# Substitutions in a nanobody designed against EspC

Target, the excreted virulence factor EspC from Streptomyces sp. Ag109_O5-10: MDMSSREIRMPLGEIVAVLQDLNEFVVSLDRLGSRQAAGTADEHTVVKFIADWDVARRLARARHVISVALDAQLSEEDNAEIDALCDQGHFYGTDGATSPSTDQSG

Starting nanobody: QVQLVESGGGLVQPGGSLRLSCAASGFKLRRYDNYWVRQAPGKGPEWLSHMKAYSSNKKYTDSVKGRFTISRDNAKNTLYLQMNSLKPDDTAVYYCVAAVPYDDGVAYWGQGTQVTVSS

Co-folded model of the target and the binder:
Amino acid sequence: MDMSSREIRMPLGEIVAVLQDLNEFVVSLDRLGSRQAAGTADEHTVVKFIADWDVARRLARARHVISVALDAQLSEEDNAEIDALCDQGHFYGTDGATSPSTDQSG
Amino acid sequence: QVQLVESGGGLVQPGGSLRLSCAASGFKLRRYDNYWVRQAPGKGPEWLSHMKAYSSNKKYTDSVKGRFTISRDNAKNTLYLQMNSLKPDDTAVYYCVAAVPYDDGVAYWGQGTQVTVSS
Repeated sequence: MDMSSREIRMPLGEIVAVLQDLNEFVVSLDRLGSRQAAGTADEHTVVKFIADWDVARRLARARHVISVALDAQLSEEDNAEIDALCDQGHFYGTDGATSPSTDQSG
Repeated sequence: QVQLVESGGGLVQPGGSLRLSCAASGFKLRRYDNYWVRQAPGKGPEWLSHMKAYSSNKKYTDSVKGRFTISRDNAKNTLYLQMNSLKPDDTAVYYCVAAVPYDDGVAYWGQGTQVTVSS
């Protein structure tokens, strides 16, 4: 499948809802990073943020919104290709997994 | 319209093997967290194995690790549990479950299939 030539339509309201969640997390994580650099936050602070802001559930819902659009508009074969690409991720906590930034040269 | 249908259960001798299947209709298994759960008589449910949505990574409880293998055929929209080296303690009703990640109370359950391991 040629990803660059394919378009997926989504209701604008759903796009805005996802964007609002993503923006809230991006801004909050930037502020947490600044606190960690200043020594006023630790791993306890990040875990509390994830829980209190319901980050995991809100991210899973955002992913689902995208998936529904893909399932409705792409063939099973095209979706299988996308699924394979998504499965190549650097998932935290998997045996043998490395973070995306573990390149020793960088 | 939404349905999970388990099959492949039956009576087997200790040391034997069975392969359970769970065919889904009305939704795509890959978009959900997929579980195998068993319930033995007089016991609470035991969550044996799962594959998370959007991932081929597989997890197992200690009691079945090394003996059971979960897999999913996305083209057939079917979840499998290959059960080897079966023991009498594996006797139970086996269910497949498809759950929305991080969303309370949104899960689909099959009707269950009986596995009996008789010495």

The target site was mostly helical, running from A56 to D87, with G89, F91 and T94 in a loop beyond. Arginines marked its first part, and acidic residues lay further along. In the starting design, the first lead, the nanobody's K28, R30 and R31 formed salt bridges with target D71, E76 and D83. Its Y54 lay against target R63 and S67, its S56 hydrogen-bonded to target D87, and its Y102 rested on target A56 and R57.

Residues are numbered sequentially along each chain, not by an antibody scheme, and all substitutions are in the nanobody. Every structure and binding effect described here was computed, not measured.

## N57R

N57R in CDR2 left the predicted stability of the complex about the same. The asparagine had no steady contact, whereas arginine reached target F91, and nanobody Y54 gained packing on target C86. These additions brought no clear advantage, and the starting design remained the current lead.

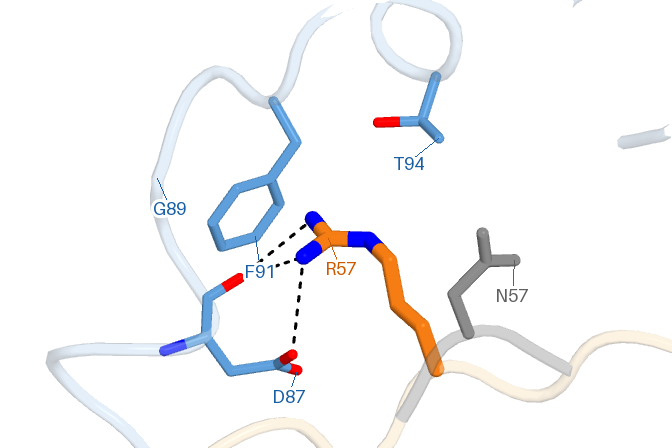
N57R near target D87, F91 and T94, with the old side chain gray, the new one orange and target residues blue. Here and below, any dashes link polar atoms that lie close in one sampled model; the discussion ignores those that don't recur across predictions.

## Y54I

The CDR2 mutant Y54I came out behind in the prediction. Tyrosine had packed on target R63 and S67 and hydrogen-bonded to the latter. With isoleucine, the nanobody could not be placed reliably, perhaps because this shorter, branched side chain has no polar tip.

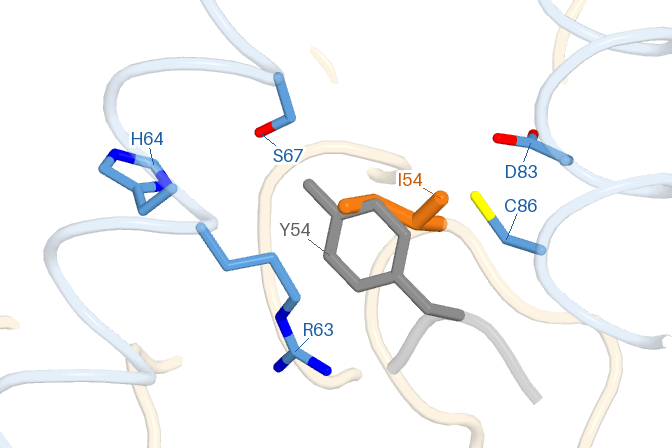
Y54I with target R63, S67, D83 and C86.

## S56Y

S56Y in CDR2 made little predicted difference and was not kept. Serine had hydrogen-bonded to target D87 through both backbone and side chain, and tyrosine lost the backbone bond. Elsewhere, nanobody R30 gained a salt bridge to target D87 while nanobody K28 lost its bridge to target E76, so gains and losses may have balanced.

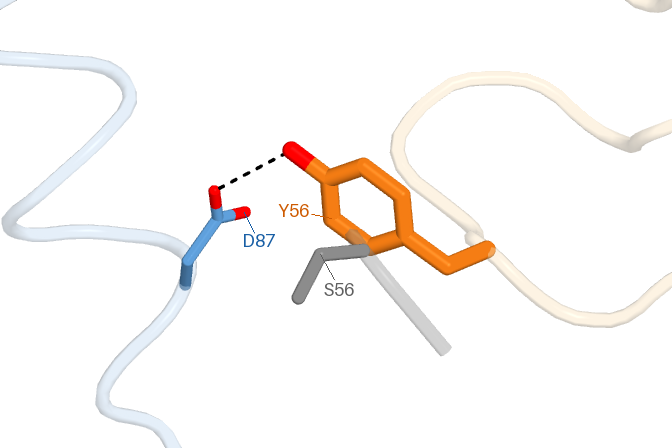
S56Y beside target D87.

## R31S, K58T and D103W

Together, R31S, K58T and D103W finished level with the current lead in the prediction and were dropped. In CDR1, S31 replaced arginine's salt bridges to target D71 and D83 with a hydrogen bond to D71. Position 58 made no steady contact either way, while W103 in CDR3 newly packed on target R61. Their separate effects could not be read from this mutant.

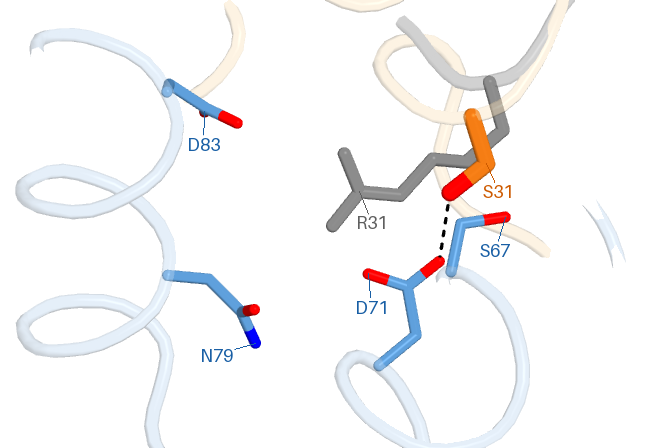
R31S with target S67, D71, N79 and D83.

## R31K

R31K was predicted to destabilize the complex severely. Arginine had packed on target S67 and bridged target D71 and D83, but lysine gave no dependable binding arrangement. Charge alone was apparently not enough, possibly because a single amino group cannot reproduce arginine's broad, forked hydrogen bonding.

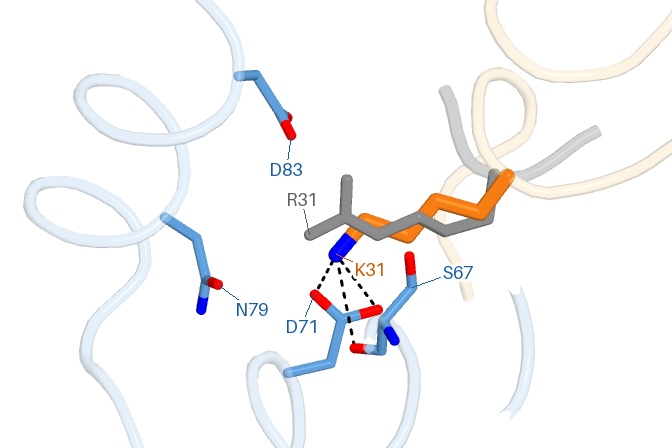
R31K among target S67, D71, N79 and D83.

## K59R

The prediction was essentially unchanged by K59R in CDR2. Neither side chain engaged the target consistently, and the lysine stayed.

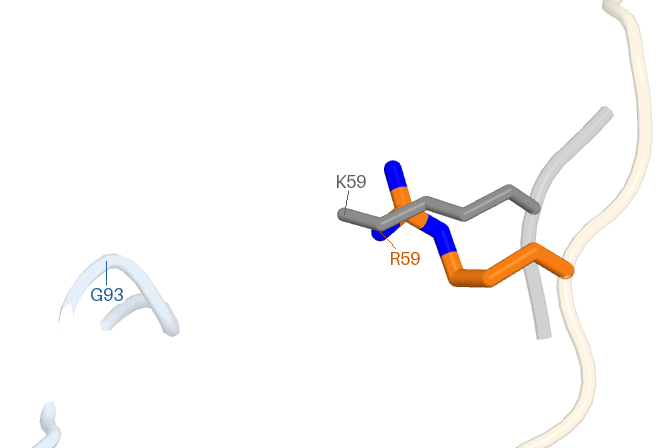
K59R and target G93.

## Y32V

Y32V in CDR1 fell behind the current lead in the prediction. Tyrosine had no steady target contact, yet valine left the nanobody's placement uncertain. The contacts did not explain this, although the ring may have supported the loop's shape.

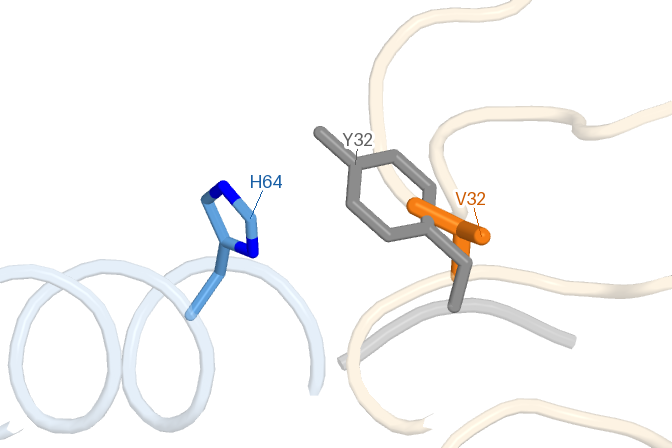
Y32V near target H64.

## K28R, K52G and V106I

The combination of K28R, K52G and V106I came out ahead in the prediction and became the current lead. In CDR1, lysine had bridged target E76, whereas R28 bridged target D83 and packed on D71 and N79. Positions 52 in CDR2 and 106 in CDR3 had no steady contacts before or after.

Nearby, nanobody R30 gained a salt bridge to target D87, and nanobody R31 lost its bridge to target D71 but reached target N79 and the S67 backbone. No single substitution could be credited.

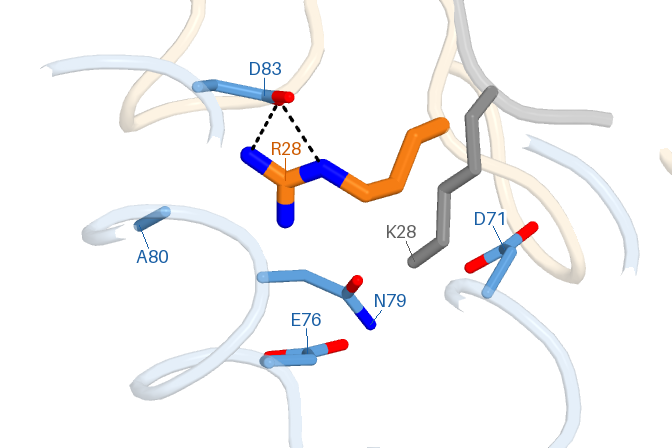
K28R with target D71, E76, N79 and D83.

## R31S

Made alone in the new lead, R31S was predicted to stabilize the complex and was carried forward. Arginine had contacted target S67, N79 and D83. Serine hydrogen-bonded to target S67 and, through its backbone, to target H64.

The nanobody shifted on the site, and its R30 gained salt bridges to target D71 and E76, although its bridge to target D87 and that of nanobody R28 to target D83 were lost. A small residue at 31 may have let the loop sit closer while a neighbor took over the acidic partners.

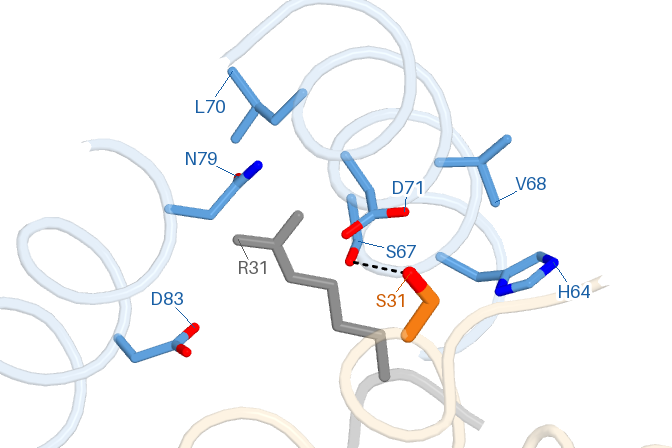
R31S with target H64, S67, N79 and D83.

## K58T

On its own, K58T in CDR2 came out behind in the prediction. Neither residue held a target contact, but nanobody Y54 lost its packing on target R63, suggesting an indirect effect on the loop. Such a cost could have been masked in the earlier mutant that combined K58T with R31S and D103W.

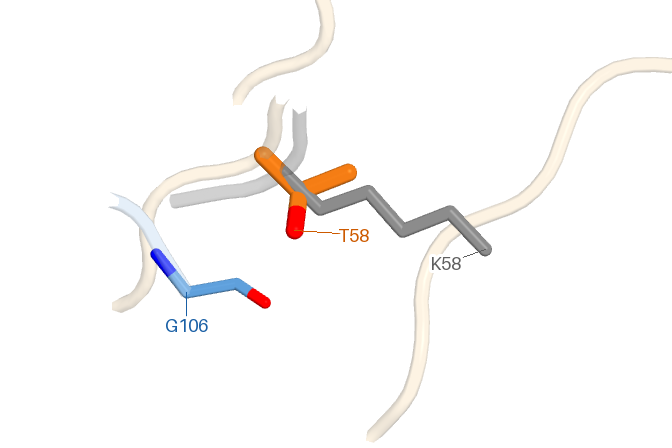
K58T and target G106.

## A53Q

A53Q in CDR2 had no clear effect on predicted stability, so alanine stayed. Its backbone hydrogen bond to target R63 gave way to glutamine packing on R63 and hydrogen-bonding to target S67, while framework A75 lost touch with target E76. The exchange appeared roughly even.

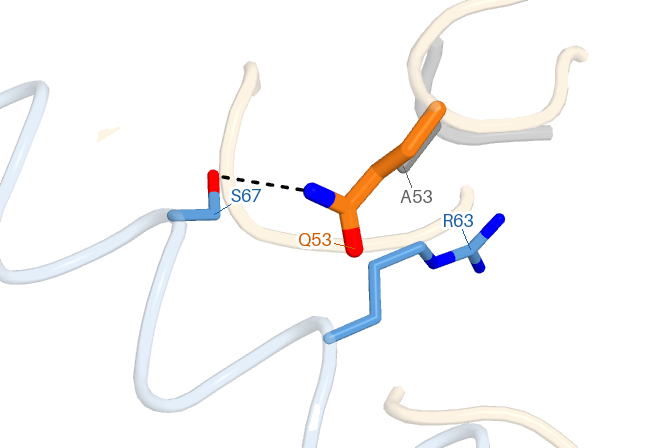
A53Q beside target R63 and S67.

## S56K

S56K was predicted to destabilize the complex. Lysine formed a salt bridge with target D87 in place of serine's hydrogen bonds. Nanobody Y102 gained packing on target R61, but nanobody S55, A75 and V100 lost theirs on target F91, E76 and A60, respectively. An exposed charge pair probably could not repay the disturbed fit.

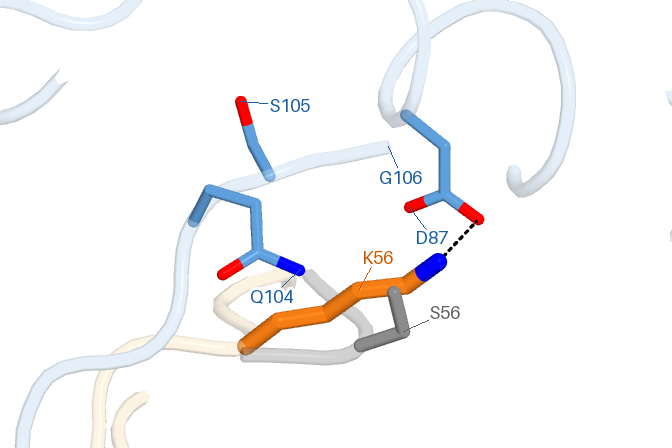
S56K with target D87, Q104, S105 and G106.

## Y102W

With Y102W in CDR3, the prediction hardly moved, and tyrosine was retained. Tryptophan preserved the packing on target A56 and R57 and extended it to A60. Either aromatic ring seemed adequate for this patch.

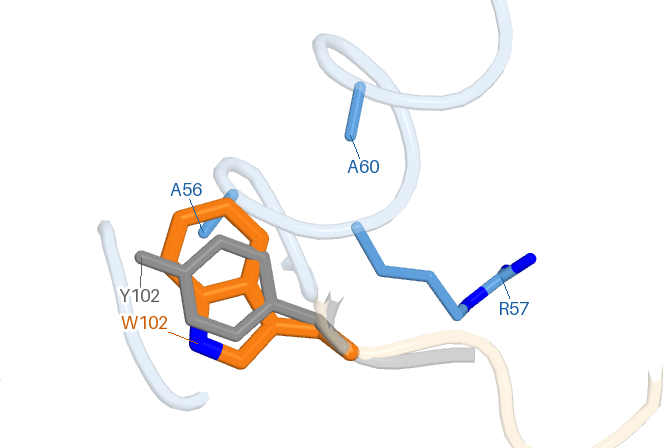
Y102W against target A56, R57 and A60.

## V100F

V100F, also in CDR3, came out even in the prediction and was set aside. Valine had packed on target A60 and H64, whereas phenylalanine touched only H64. Nanobody D33 also lost its salt bridge to target R63, without an evident net cost.

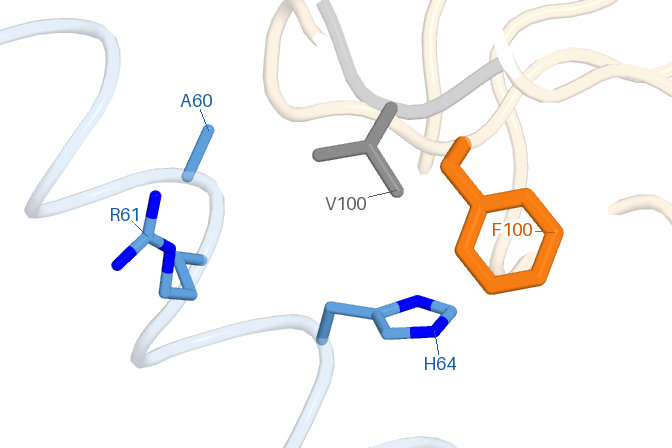
V100F near target A60, R61 and H64.

## R28W

The prediction put R28W behind the current lead. By this stage, arginine packed on target D71 and formed salt bridges with both D71 and E76. Tryptophan kept only the packing, suggesting that this acidic patch needed positive charge more than bulk.

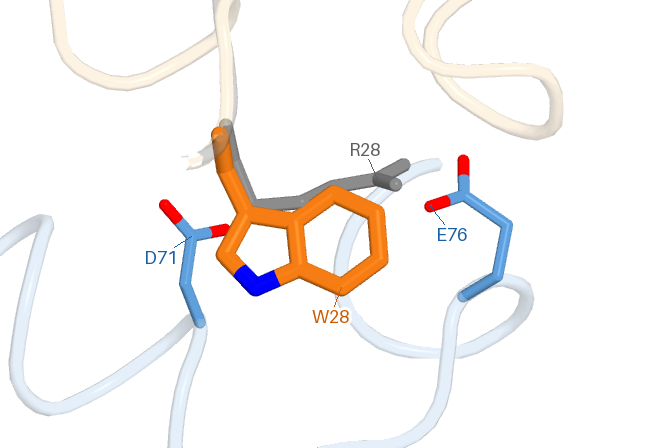
R28W beside target D71 and E76.

## N57R

In this background, N57R was predicted to stabilize the complex, and the mutant became the current lead. Where asparagine had made no steady contact, arginine formed a salt bridge with target D87 and packed on F91 and T94. In the starting design it had reached only F91, so the intervening substitutions may have positioned it better.

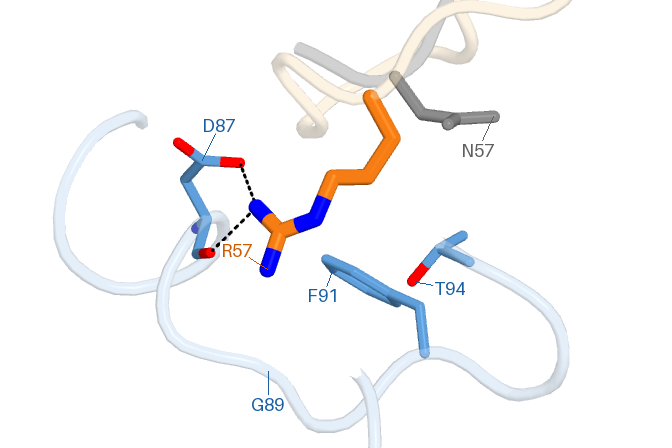
N57R with target D87, G89, F91 and T94.

## Y54R

Y54R came out ahead in the prediction and took over as the current lead. Tyrosine had packed on target R63, S67, D83 and C86 and hydrogen-bonded to S67. Arginine kept all but the R63 contact, adding a salt bridge to target D83 and hydrogen bonds to N79 and the S67 backbone. Nanobody S31 and S55 also gained hydrogen bonds, while nanobody A53 and N74 lost theirs.

Like tyrosine, and unlike isoleucine, arginine combines reach with a polar tip, and its charge plausibly suited D83 better still.

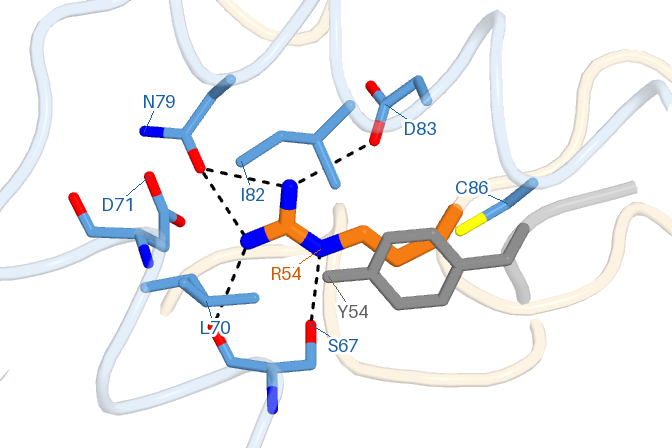
Y54R among target S67, N79, D83 and C86.

## I106V

Reverting position 106 with I106V produced no appreciable change in the prediction, and isoleucine stayed. It had come to pack on target R61, a contact that the shorter valine lost. That contact apparently contributed little.

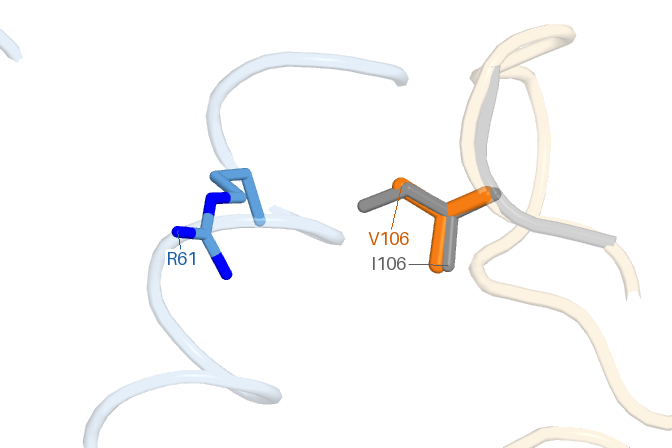
I106V near target R61.

## What the predictions favor against EspC

The best design was the Y54R mutant, carrying K28R, R31S, K52G, Y54R, N57R and V106I. It came out far ahead of the starting design in the prediction, with a confidently modelled interface.

Final nanobody: QVQLVESGGGLVQPGGSLRLSCAASGFRLRSYDNYWVRQAPGKGPEWLSHMGARSSRKKYTDSVKGRFTISRDNAKNTLYLQMNSLKPDDTAVYYCVAAVPYDDGIAYWGQGTQVTVSS

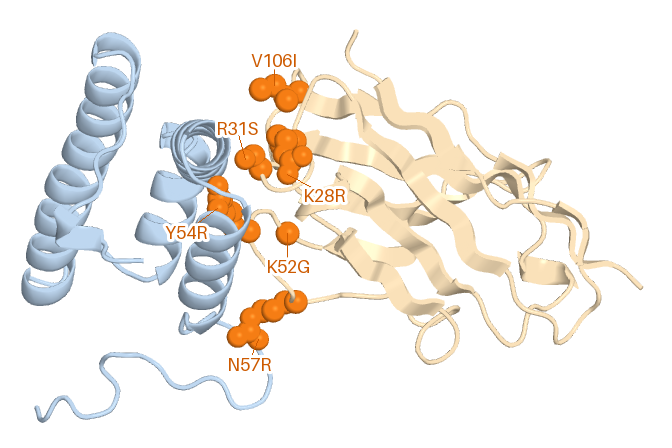
The whole final complex, with the target pale blue, the nanobody pale orange and side chains that differ from the start as orange spheres.

The predictions favor arginines along the target's acidic stretch: nanobody positions 28 and 30 at D71 and E76, positions 30 and 54 at D83, and position 57 at D87 and F91. Between them, they favor serine at nanobody position 31, hydrogen-bonding to the target helix around H64 and S67. Serine also suits nanobody position 56, beside target D87.

At the basic end of the site, nanobody D33 paired with target R63, while nanobody V100, P101 and Y102 covered the target surface from A56 to H64. Larger side chains at 100 or 102 offered no predicted gain.

The predictions argue against tryptophan at nanobody position 28, isoleucine at 54, and lysine at 31 or 56, so positive charge helped only where it fitted. They also disfavor Y32V and K58T, even though neither position held a steady target contact when it was changed.